Biochemist: The target is a DUF2147 domain-containing protein from Bradyrhizobium sp.

Target sequence: MKRALAAIGASLMVTATAALAQKPPSNNKPMPVPAQPAEVAGVWLNPTGNTRVRISPCGPALCGNITWLKISNDPQTGEPLTDKNNPDPASRNRPLLGLQLLTDLKPGRAAGEWTGKVYSPNEGKFYNANFSMDGPNEIKMEACLVIGLLCRTQTWTRVN

Starting minibinder: MTEEEKEEAYKAKQAYKIYLEYLEKEKKRKNGEDDEYLDFFPPLKIKDPAKFARLLKIYAKIQQ

In silico complex, binder last:
Amino acid sequence: MKRALAAIGASLMVTATAALAQKPPSNNKPMPVPAQPAEVAGVWLNPTGNTRVRISPCGPALCGNITWLKISNDPQTGEPLTDKNNPDPASRNRPLLGLQLLTDLKPGRAAGEWTGKVYSPNEGKFYNANFSMDGPNEIKMEACLVIGLLCRTQTWTRVN
Amino acid sequence: MTEEEKEEAYKAKQAYKIYLEYLEKEKKRKNGEDDEYLDFFPPLKIKDPAKFARLLKIYAKIQQ
């Protein structure tokens, strides 16, 4: 017999003021649950093994930044490789190391799917792309142009 | 031919130009003639060659 008799103990005596006094600045808005670490987060190596990108939270979405380049400096000049094809002249001197390649990554329609924008420094252009995880350590990226006629597809592997 | 088919044909011509530019850049990279920025999105491919070819034929007709 396990009836919790709702101990209403509610004598009536409500003192309206007491209710107010009990709610000081609890931030009383429960924090939105922080996004769980998304399964796509982590460090990823491109198929040719020359670039590592870290995917991590950036505001309400995820972003991806270059954290490692096999060649980060021009072999002739010794200067850092830069984003020299960027359409914005003010951005052309920024180094490739640290550059944000992925922005606005958000969950797609199915588990393990994500959508976002991908920047190509070689072309100085952004593309819309779909990402699909294939197990915890591989992610397939597909970026298509012009009604799906031209596509880039590659599989990145998790480093961390 | 429908207006949608005409729009697709124009887009196929645009894609063809993009693809030819890509192939020329790829050739230079293979010949060592261009500094190789790390290619973050290799390679660009035609996803449906038969459809692509059909649309280019439609484009050529429009241009008669």
């Amino acid at each position: 017999m396990k009836r919790a008799l709702a101990a209403i103990g509610a004598s009536l005596m409500v003192t309206a003021t007491a209710a107010l006094a009990q709610k000081p600045p609890s931030n009383n808005k429960p924090m939105p649950v922080p996004a769980q670490p998304a399964e796509v987060a982590g460090v990823w190596l491109n198929p040719t093994g020359n670039t590592r990108v870290r995917i991590s939270p950036c505001g309400p979405a995820l972003c991806g930044n270059i954290t490692w380049l096999k060649i980060s400096n021009d072999p002739q000049t010794g200067e850092p490789l830069t984003d020299k094809n960027n359409p914005d002249p003010a951005s052309r001197n920024r180094p490739l190391l640290g550059l944000q390649l992925l922005t606005d990554l958000k969950p797609g329609r199915a588990a393990g799917e994500w959508t976002g924008k991908v920047y190509s420094p070689n072309e100085g252009k952004f593309y819309n792309a779909n990402f699909s995880m294939d197990g915890p350590n591989e992610i397939k990226m597909e970026a298509c142009l012009v009604i799906g006629l031209l596509c880039r597809t590659q599989t990145w592997t998790r480093v961390n | 031919m429908t207006e949608e088919e005409k729009e697709e044909a124009y887009k196929a011509k645009q894609a063809y130009k993009i693809y030819l530019e890509y192939l020329e850049k790829e050739k230079k990279r293979k010949n060592g003639e261009d500094d190789e920025y790390l290619d973050f999105f290799p390679p660009l491919k035609i996803k449906d060659p038969a459809k692509f070819a059909r649309l280019l034929k439609i484009y050529a007709k429009i241009q008669q």

Structural biologist: Every structure and outcome here is a prediction, not an experimental measurement.

Biochemist: Would you expect asparagine in place of Ala12, glycine in place of Ala15 and methionine in place of Leu38 to help the binder engage?

Structural biologist: No, they should hinder it badly, and no reliable complex emerges. In the parent sequence, our best so far, Ala15 sits against target Val146, Leu149 and Leu150. Glycine may remove that packing and loosen the first helix, though the other mutations could contribute.

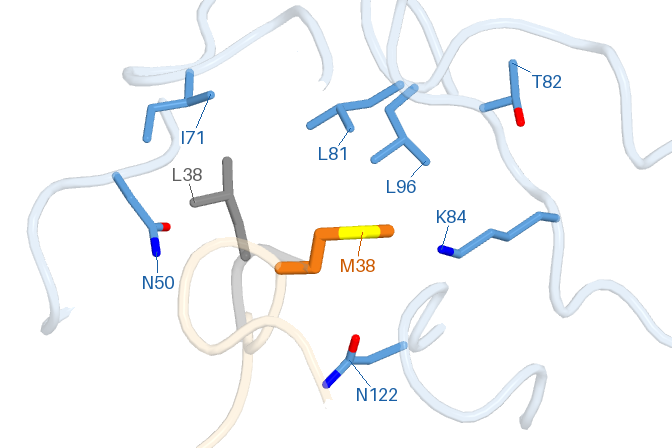
Methionine in place of Leu38 near target Asn50 and Asn122, with the old side chain gray, the new orange and target residues blue. Each close-up shows one of several predicted models, with close polar atoms joined by dashes; the description keeps to bonds found in a majority of the models.

Biochemist: Would methionine in place of Tyr19 and tryptophan in place of Tyr22 strengthen the grip?

Structural biologist: No, the predicted grip weakens. Tyr19 rests on target Leu150, which methionine only grazes, and tryptophan finds no lasting partner. Poorer hydrophobic cover may explain it.

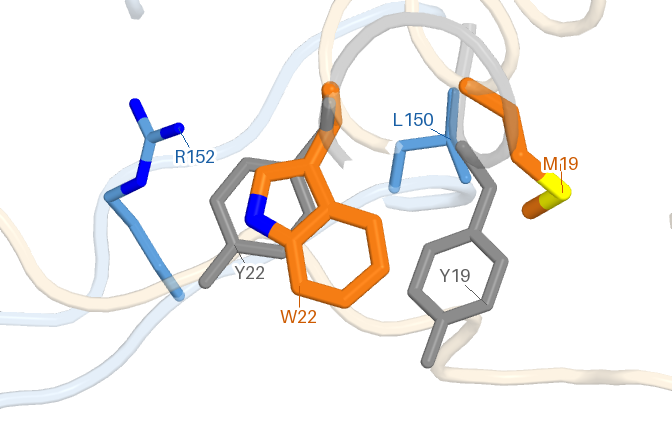
Methionine in place of Tyr19 and tryptophan in place of Tyr22, with target Leu150 and Arg152.

Biochemist: Were the binder's loop to carry asparagine in place of Phe40 and valine in place of Lys45, how would it fare?

Structural biologist: Likely on par with the parent sequence. Valine keeps the backbone hydrogen bond to target Cys151. Asparagine gives up phenylalanine's packing on target Thr51, Ile66, Leu69, Leu101 and Pro121, so that ring seems surprisingly dispensable.

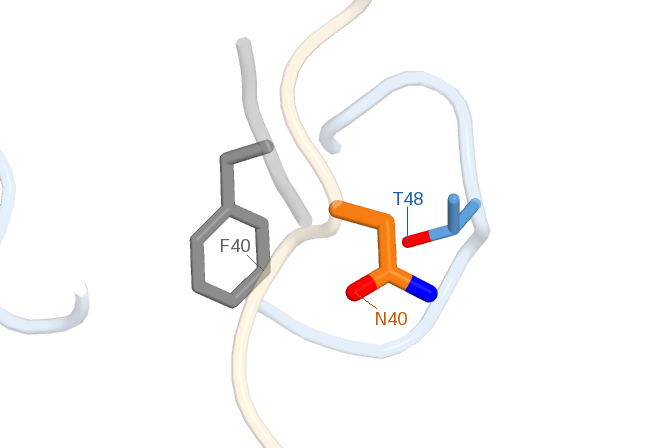
Asparagine in place of Phe40 near target Thr48, with the old binder overlaid on the new pose.

Biochemist: Should glutamate in place of Asp39, valine in place of Leu44 and proline in place of Lys47 help?

Structural biologist: No, they should greatly hinder engagement, leaving no credible pose. Lys47 forms a salt bridge with target Glu142 and pairs with the backbone of target Leu149; proline lacks both the charge and the amide hydrogen. Valine may also shorten Leu44's reach to target Leu150, Cys151 and Arg152.

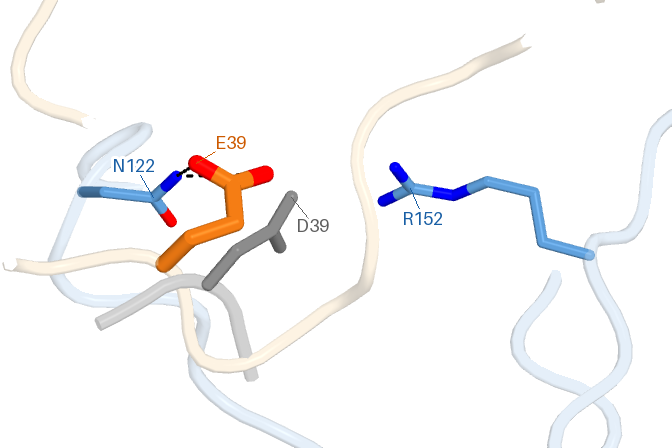
Glutamate in place of Asp39, with target Asn122 and Arg152.

Biochemist: Would tyrosine in place of Phe40, serine in place of Pro43 and asparagine in place of Lys47 tighten binding?

Structural biologist: No, predicted binding weakens. Asn47 keeps the backbone pairing but loses the salt bridge, while Tyr40 trades target Ile66 and Leu69 for Trp156. Either could matter; position 43 stays peripheral.

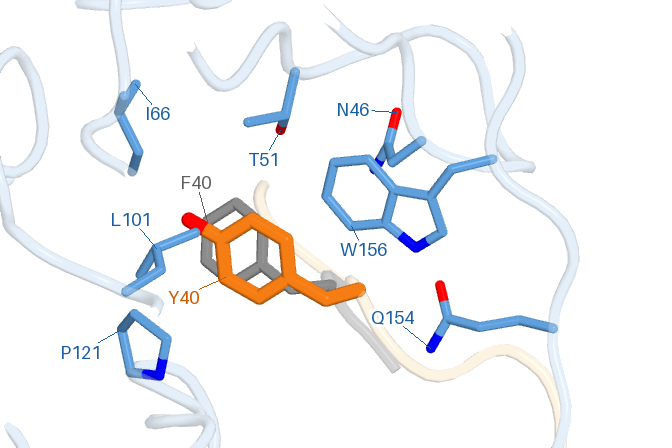
Tyrosine in place of Phe40, with target Thr51, Pro121 and Trp156.

Biochemist: How would a design with aspartate in place of Leu44 and tryptophan in place of Ile46 compare?

Structural biologist: Likely far worse, with no dependable binding mode. Aspartate would put a charge where leucine covers target Leu150 and Cys151, and tryptophan might crowd the neighboring stretch.

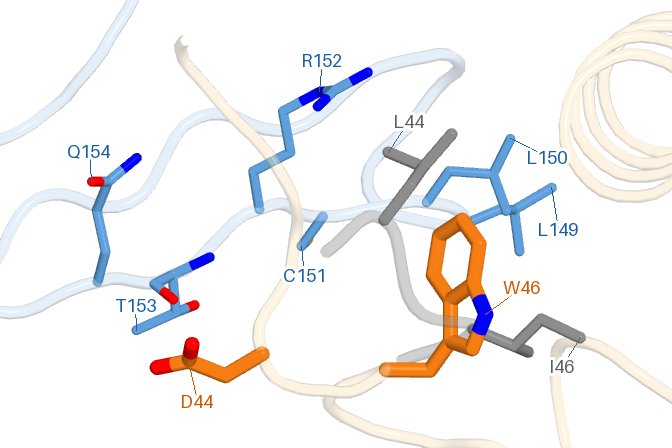
Aspartate in place of Leu44 and tryptophan in place of Ile46, overlaid on the earlier pose beside target Leu149 through Gln154.

Biochemist: Would you expect lysine in place of Ala12 and valine in place of Leu55 to help?

Structural biologist: No, they should hinder engagement severely, and no convincing complex forms. Both original helical residues only brush target Leu149, so contacts explain little. Both designs enlarging Ala12 fare badly, hinting at limited room.

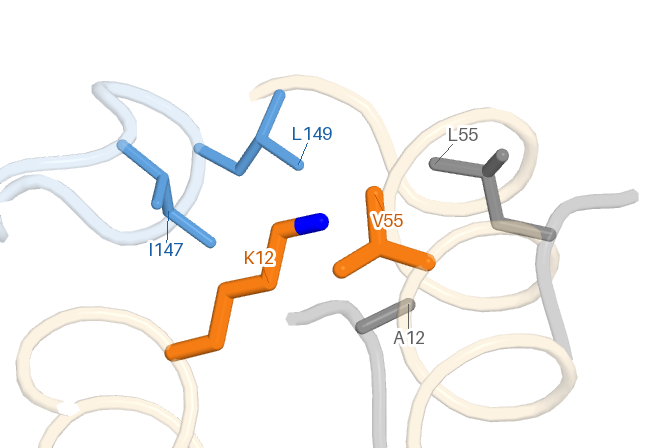
Valine in place of Leu55 and lysine in place of Ala12, with target Ile147 and Leu149.

Biochemist: Would phenylalanine in place of Leu38 and tyrosine in place of Asp39 strengthen the grip?

Structural biologist: No, predicted binding stays roughly level. Unlike leucine, Phe38 settles onto target Thr51, Ile66, Leu69, Leu96 and Pro121, while position 39 stays marginal. That patch largely overlaps Phe40's, perhaps making the new packing redundant.

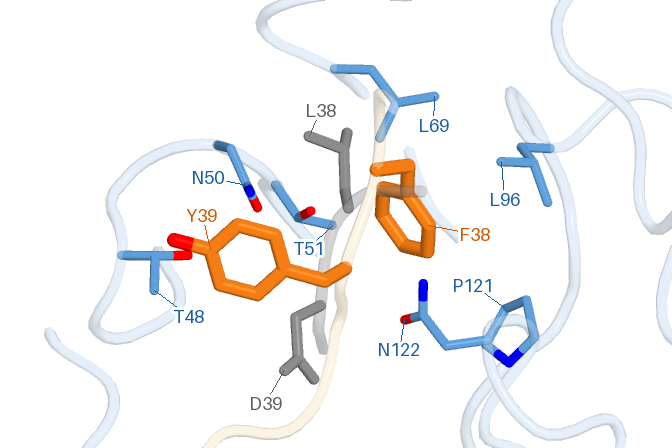
Phenylalanine in place of Leu38 and tyrosine in place of Asp39, with target Thr51, Leu69 and Pro121.

Biochemist: Were it to carry valine in place of Leu38 and aspartate in place of Phe40, how would it fare?

Structural biologist: Likely better, so this becomes the parent sequence. Val38 packs against target Pro121, and Asp40 leaves phenylalanine's hydrophobic patch to hydrogen-bond with target Thr48. Together they may let the loop sit more comfortably.

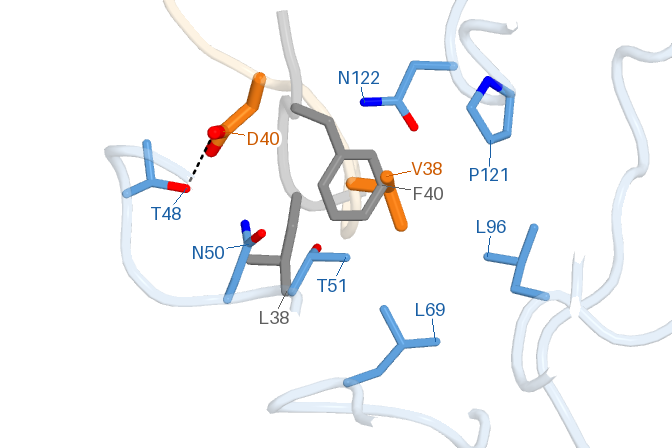
Aspartate in place of Phe40 and valine in place of Leu38 near target Thr48 and Pro121, with the old binder overlaid.

Biochemist: Should phenylalanine in place of Glu8, glutamate in place of Lys11, leucine in place of Glu21 and asparagine in place of Asp40 help?

Structural biologist: No, they should hinder engagement greatly. Phe8 gains target Ile147 and Leu21 gains target Glu123, but Glu11 leaves target Val146, and Ala15 and Ile18 lose hydrophobic contacts, suggesting a displaced helix. Asn40 also loses the hydrogen bond to target Thr48.

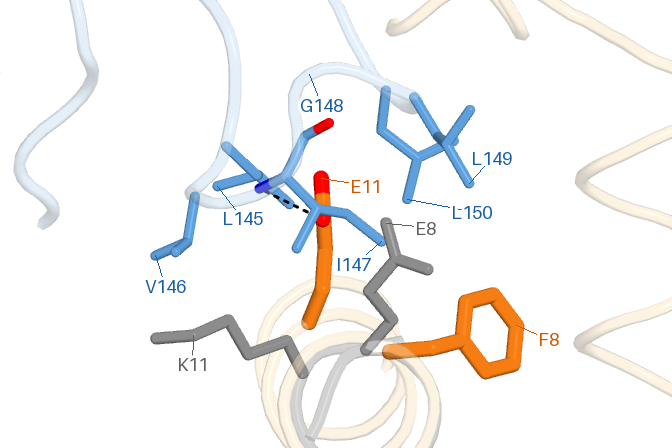
Glutamate in place of Lys11 and phenylalanine in place of Glu8 near target Leu145 through Leu150, with the old binder overlaid.

Biochemist: Would threonine in place of Val38 and tyrosine in place of Leu44 tighten binding?

Structural biologist: No, predicted binding weakens sharply. Tyr44 retains leucine's partners and adds a hydrogen bond to target Tyr127, but Thr38 leaves target Pro121. Valine's methyl may suit that nonpolar ring better than a hydroxyl does.

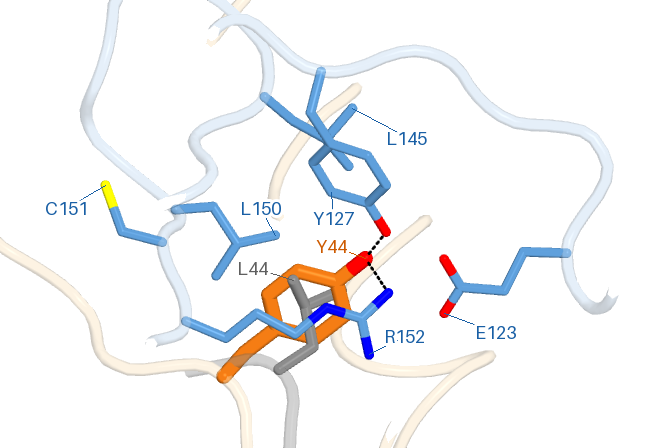
Tyrosine in place of Leu44, with target Tyr127, Leu145 and Leu150.

Biochemist: How would phenylalanine in place of Tyr22, leucine in place of Lys25, asparagine in place of Asp39 and histidine in place of Pro42 fare?

Structural biologist: Likely far worse, without a trustworthy pose. In this parent sequence, Asp39 hydrogen-bonds to target Ser120, Lys25 to target Asn122's backbone, and Pro42's backbone to target Arg152. Disturbing several together may unseat the loop.

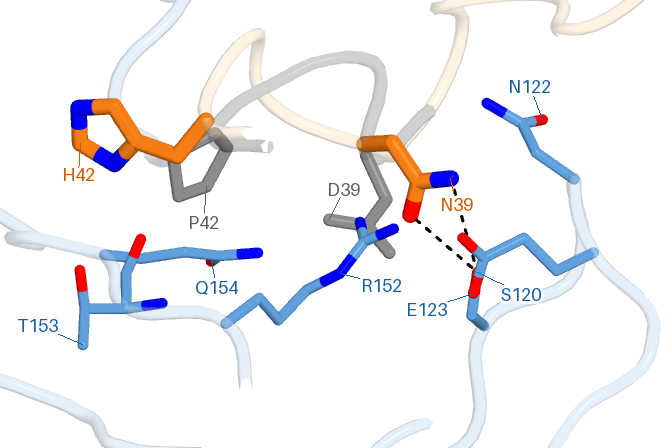
Asparagine in place of Asp39 and histidine in place of Pro42, with target Ser120, Asn122 and Arg152.

Biochemist: Would you expect leucine in place of Lys11, tyrosine in place of Asp34 and asparagine in place of Phe41 to help?

Structural biologist: Yes, they should, and all three enter the parent sequence. Leu11 keeps lysine's contacts with target Val146 and Ile147, plausibly a better hydrophobic match. Positions 34 and 41 contribute little directly, but Tyr37 gains target Pro75 and Asp39's backbone bonds to target Asn50.

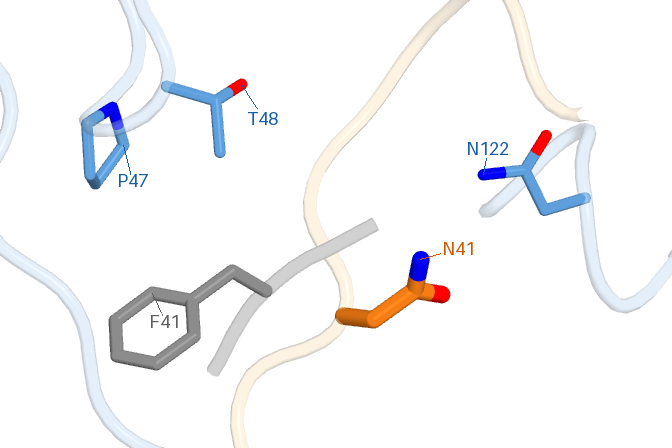
Asparagine in place of Phe41, with target Pro47, Thr48 and Asn122.

Biochemist: Would aspartate in place of Glu21, methionine in place of Lys25, glycine in place of Glu36 and leucine in place of Phe52 strengthen the grip?

Structural biologist: Yes, the predicted grip strengthens, and all four are kept. Previously unengaged, position 21 forms a salt bridge with target Lys125, which Met25 also packs against, perhaps avoiding lysine's repulsion. Gly36's backbone bonds to target Asn50, and Leu52 rests on target Leu149, which phenylalanine only skimmed.

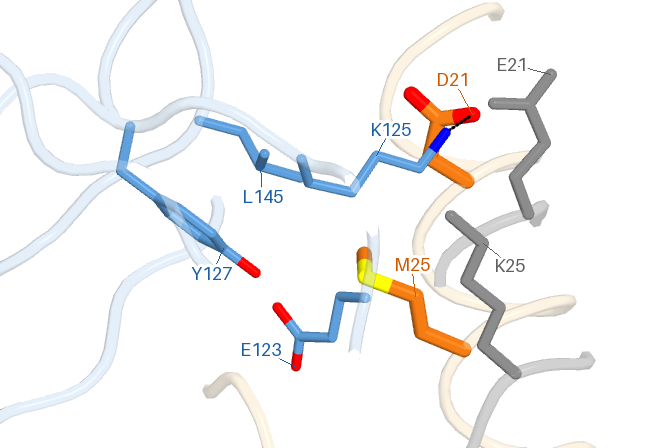
Methionine in place of Lys25 and aspartate in place of Glu21 near target Glu123 and Lys125, with the old binder overlaid.

Biochemist: Were it to carry glutamate in place of Val38, leucine in place of Asp39, valine in place of Ile46 and serine in place of Asp48, how would it compare?

Structural biologist: Likely far worse. Glu38 abandons target Leu69, Leu96 and Pro121, and Leu39 loses aspartate's hydrogen bonds to target Thr48, Asn50, Ser120 and Asn122. Positions 46 and 48 keep their contacts, so mismatched polarity at 38 and 39 is the likelier cause.

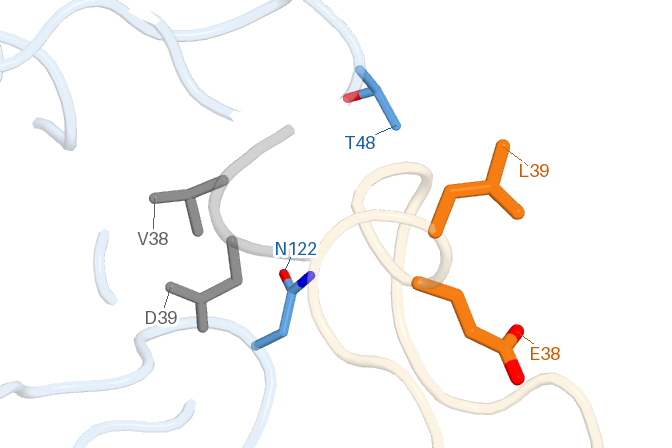
Leucine in place of Asp39 and glutamate in place of Val38 near target Thr48 and Asn122, with the old binder overlaid.

Biochemist: Should valine in place of Gln14, glutamate in place of Lys30 and lysine in place of Gln63 help?

Structural biologist: No, predicted engagement seems unaffected, so the parent sequence stays. Valine meets target Ile147 as glutamine does, and the other two helical positions lie outside the interface.

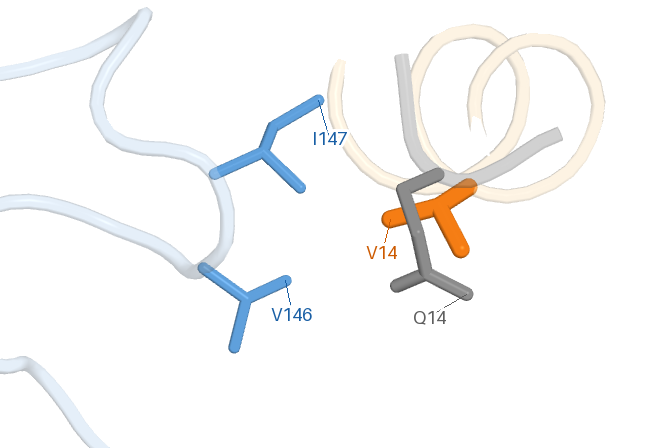
Valine in place of Gln14, with target Val146 and Ile147.

Biochemist: Would lysine in place of Asp40, phenylalanine in place of Asn41, glutamate in place of Pro43 and methionine in place of Leu52 tighten binding?

Structural biologist: No, predicted binding weakens greatly. Asn41 by now hydrogen-bonds to target Ser120, Asn122 and Glu123; phenylalanine substitutes packing. Lys40 loosens from target Pro47 and Thr48, and Asp39 loses target Ser120. Contacts at 43 and 52 persist, implicating the loop's polar network.

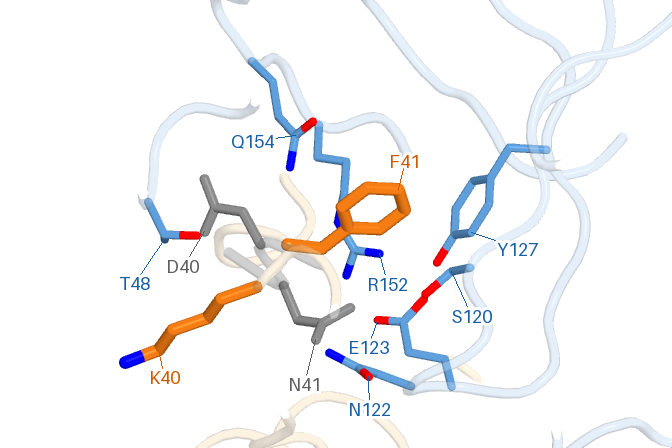
Phenylalanine in place of Asn41 and lysine in place of Asp40, with target Thr48, Ser120 and Asn122.

Biochemist: Which design is best overall?

Structural biologist: The one that introduces Asp21, Met25, Gly36 and Leu52, retaining Leu11, Tyr34, Val38, Asp40 and Asn41. It is predicted to bind far better than the start, with a confidently modelled interface.

Final sequence: MTEEEKEEAYLAKQAYKIYLDYLEMEKKRKNGEYDGYVDDNPPLKIKDPAKLARLLKIYAKIQQ

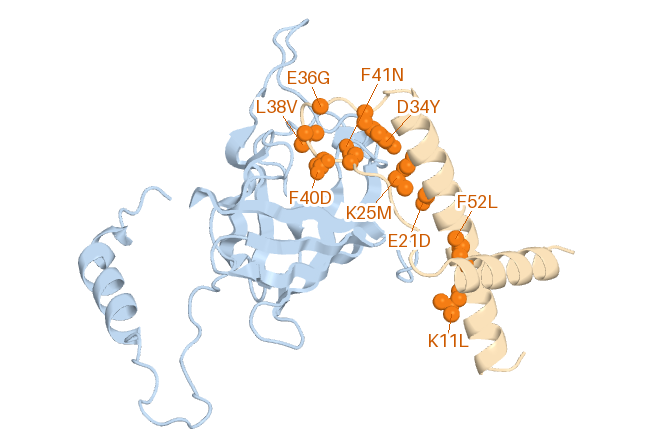
The final complex, with the target pale blue, the binder pale orange and side chains differing from the start as orange spheres.

Biochemist: What does this target want from a binder?

Structural biologist: The predictions favor hydrophobic cover for the target loop from Leu145 to Leu150, supplied by binder Leu11, Ile18, Leu44, Ile46 and Leu52. Binder Lys45 and Lys47 pair through their backbones with target Cys151 and Leu149. Complementary charges suit binder positions 47 and 21, opposite target Glu142 and Lys125.

In the binder's loop, they favor compact, nonpolar Val38 on target Pro121, followed by small polar Asp39, Asp40 and Asn41 around target Thr48, Ser120 and Asn122.

Because the mutations come in groups, individual roles remain inferences. Still, the predictions argue against enlarging binder Ala12, replacing Leu44 or Lys47, making position 38 polar, or putting bulky side chains into the established polar network at 39 to 41.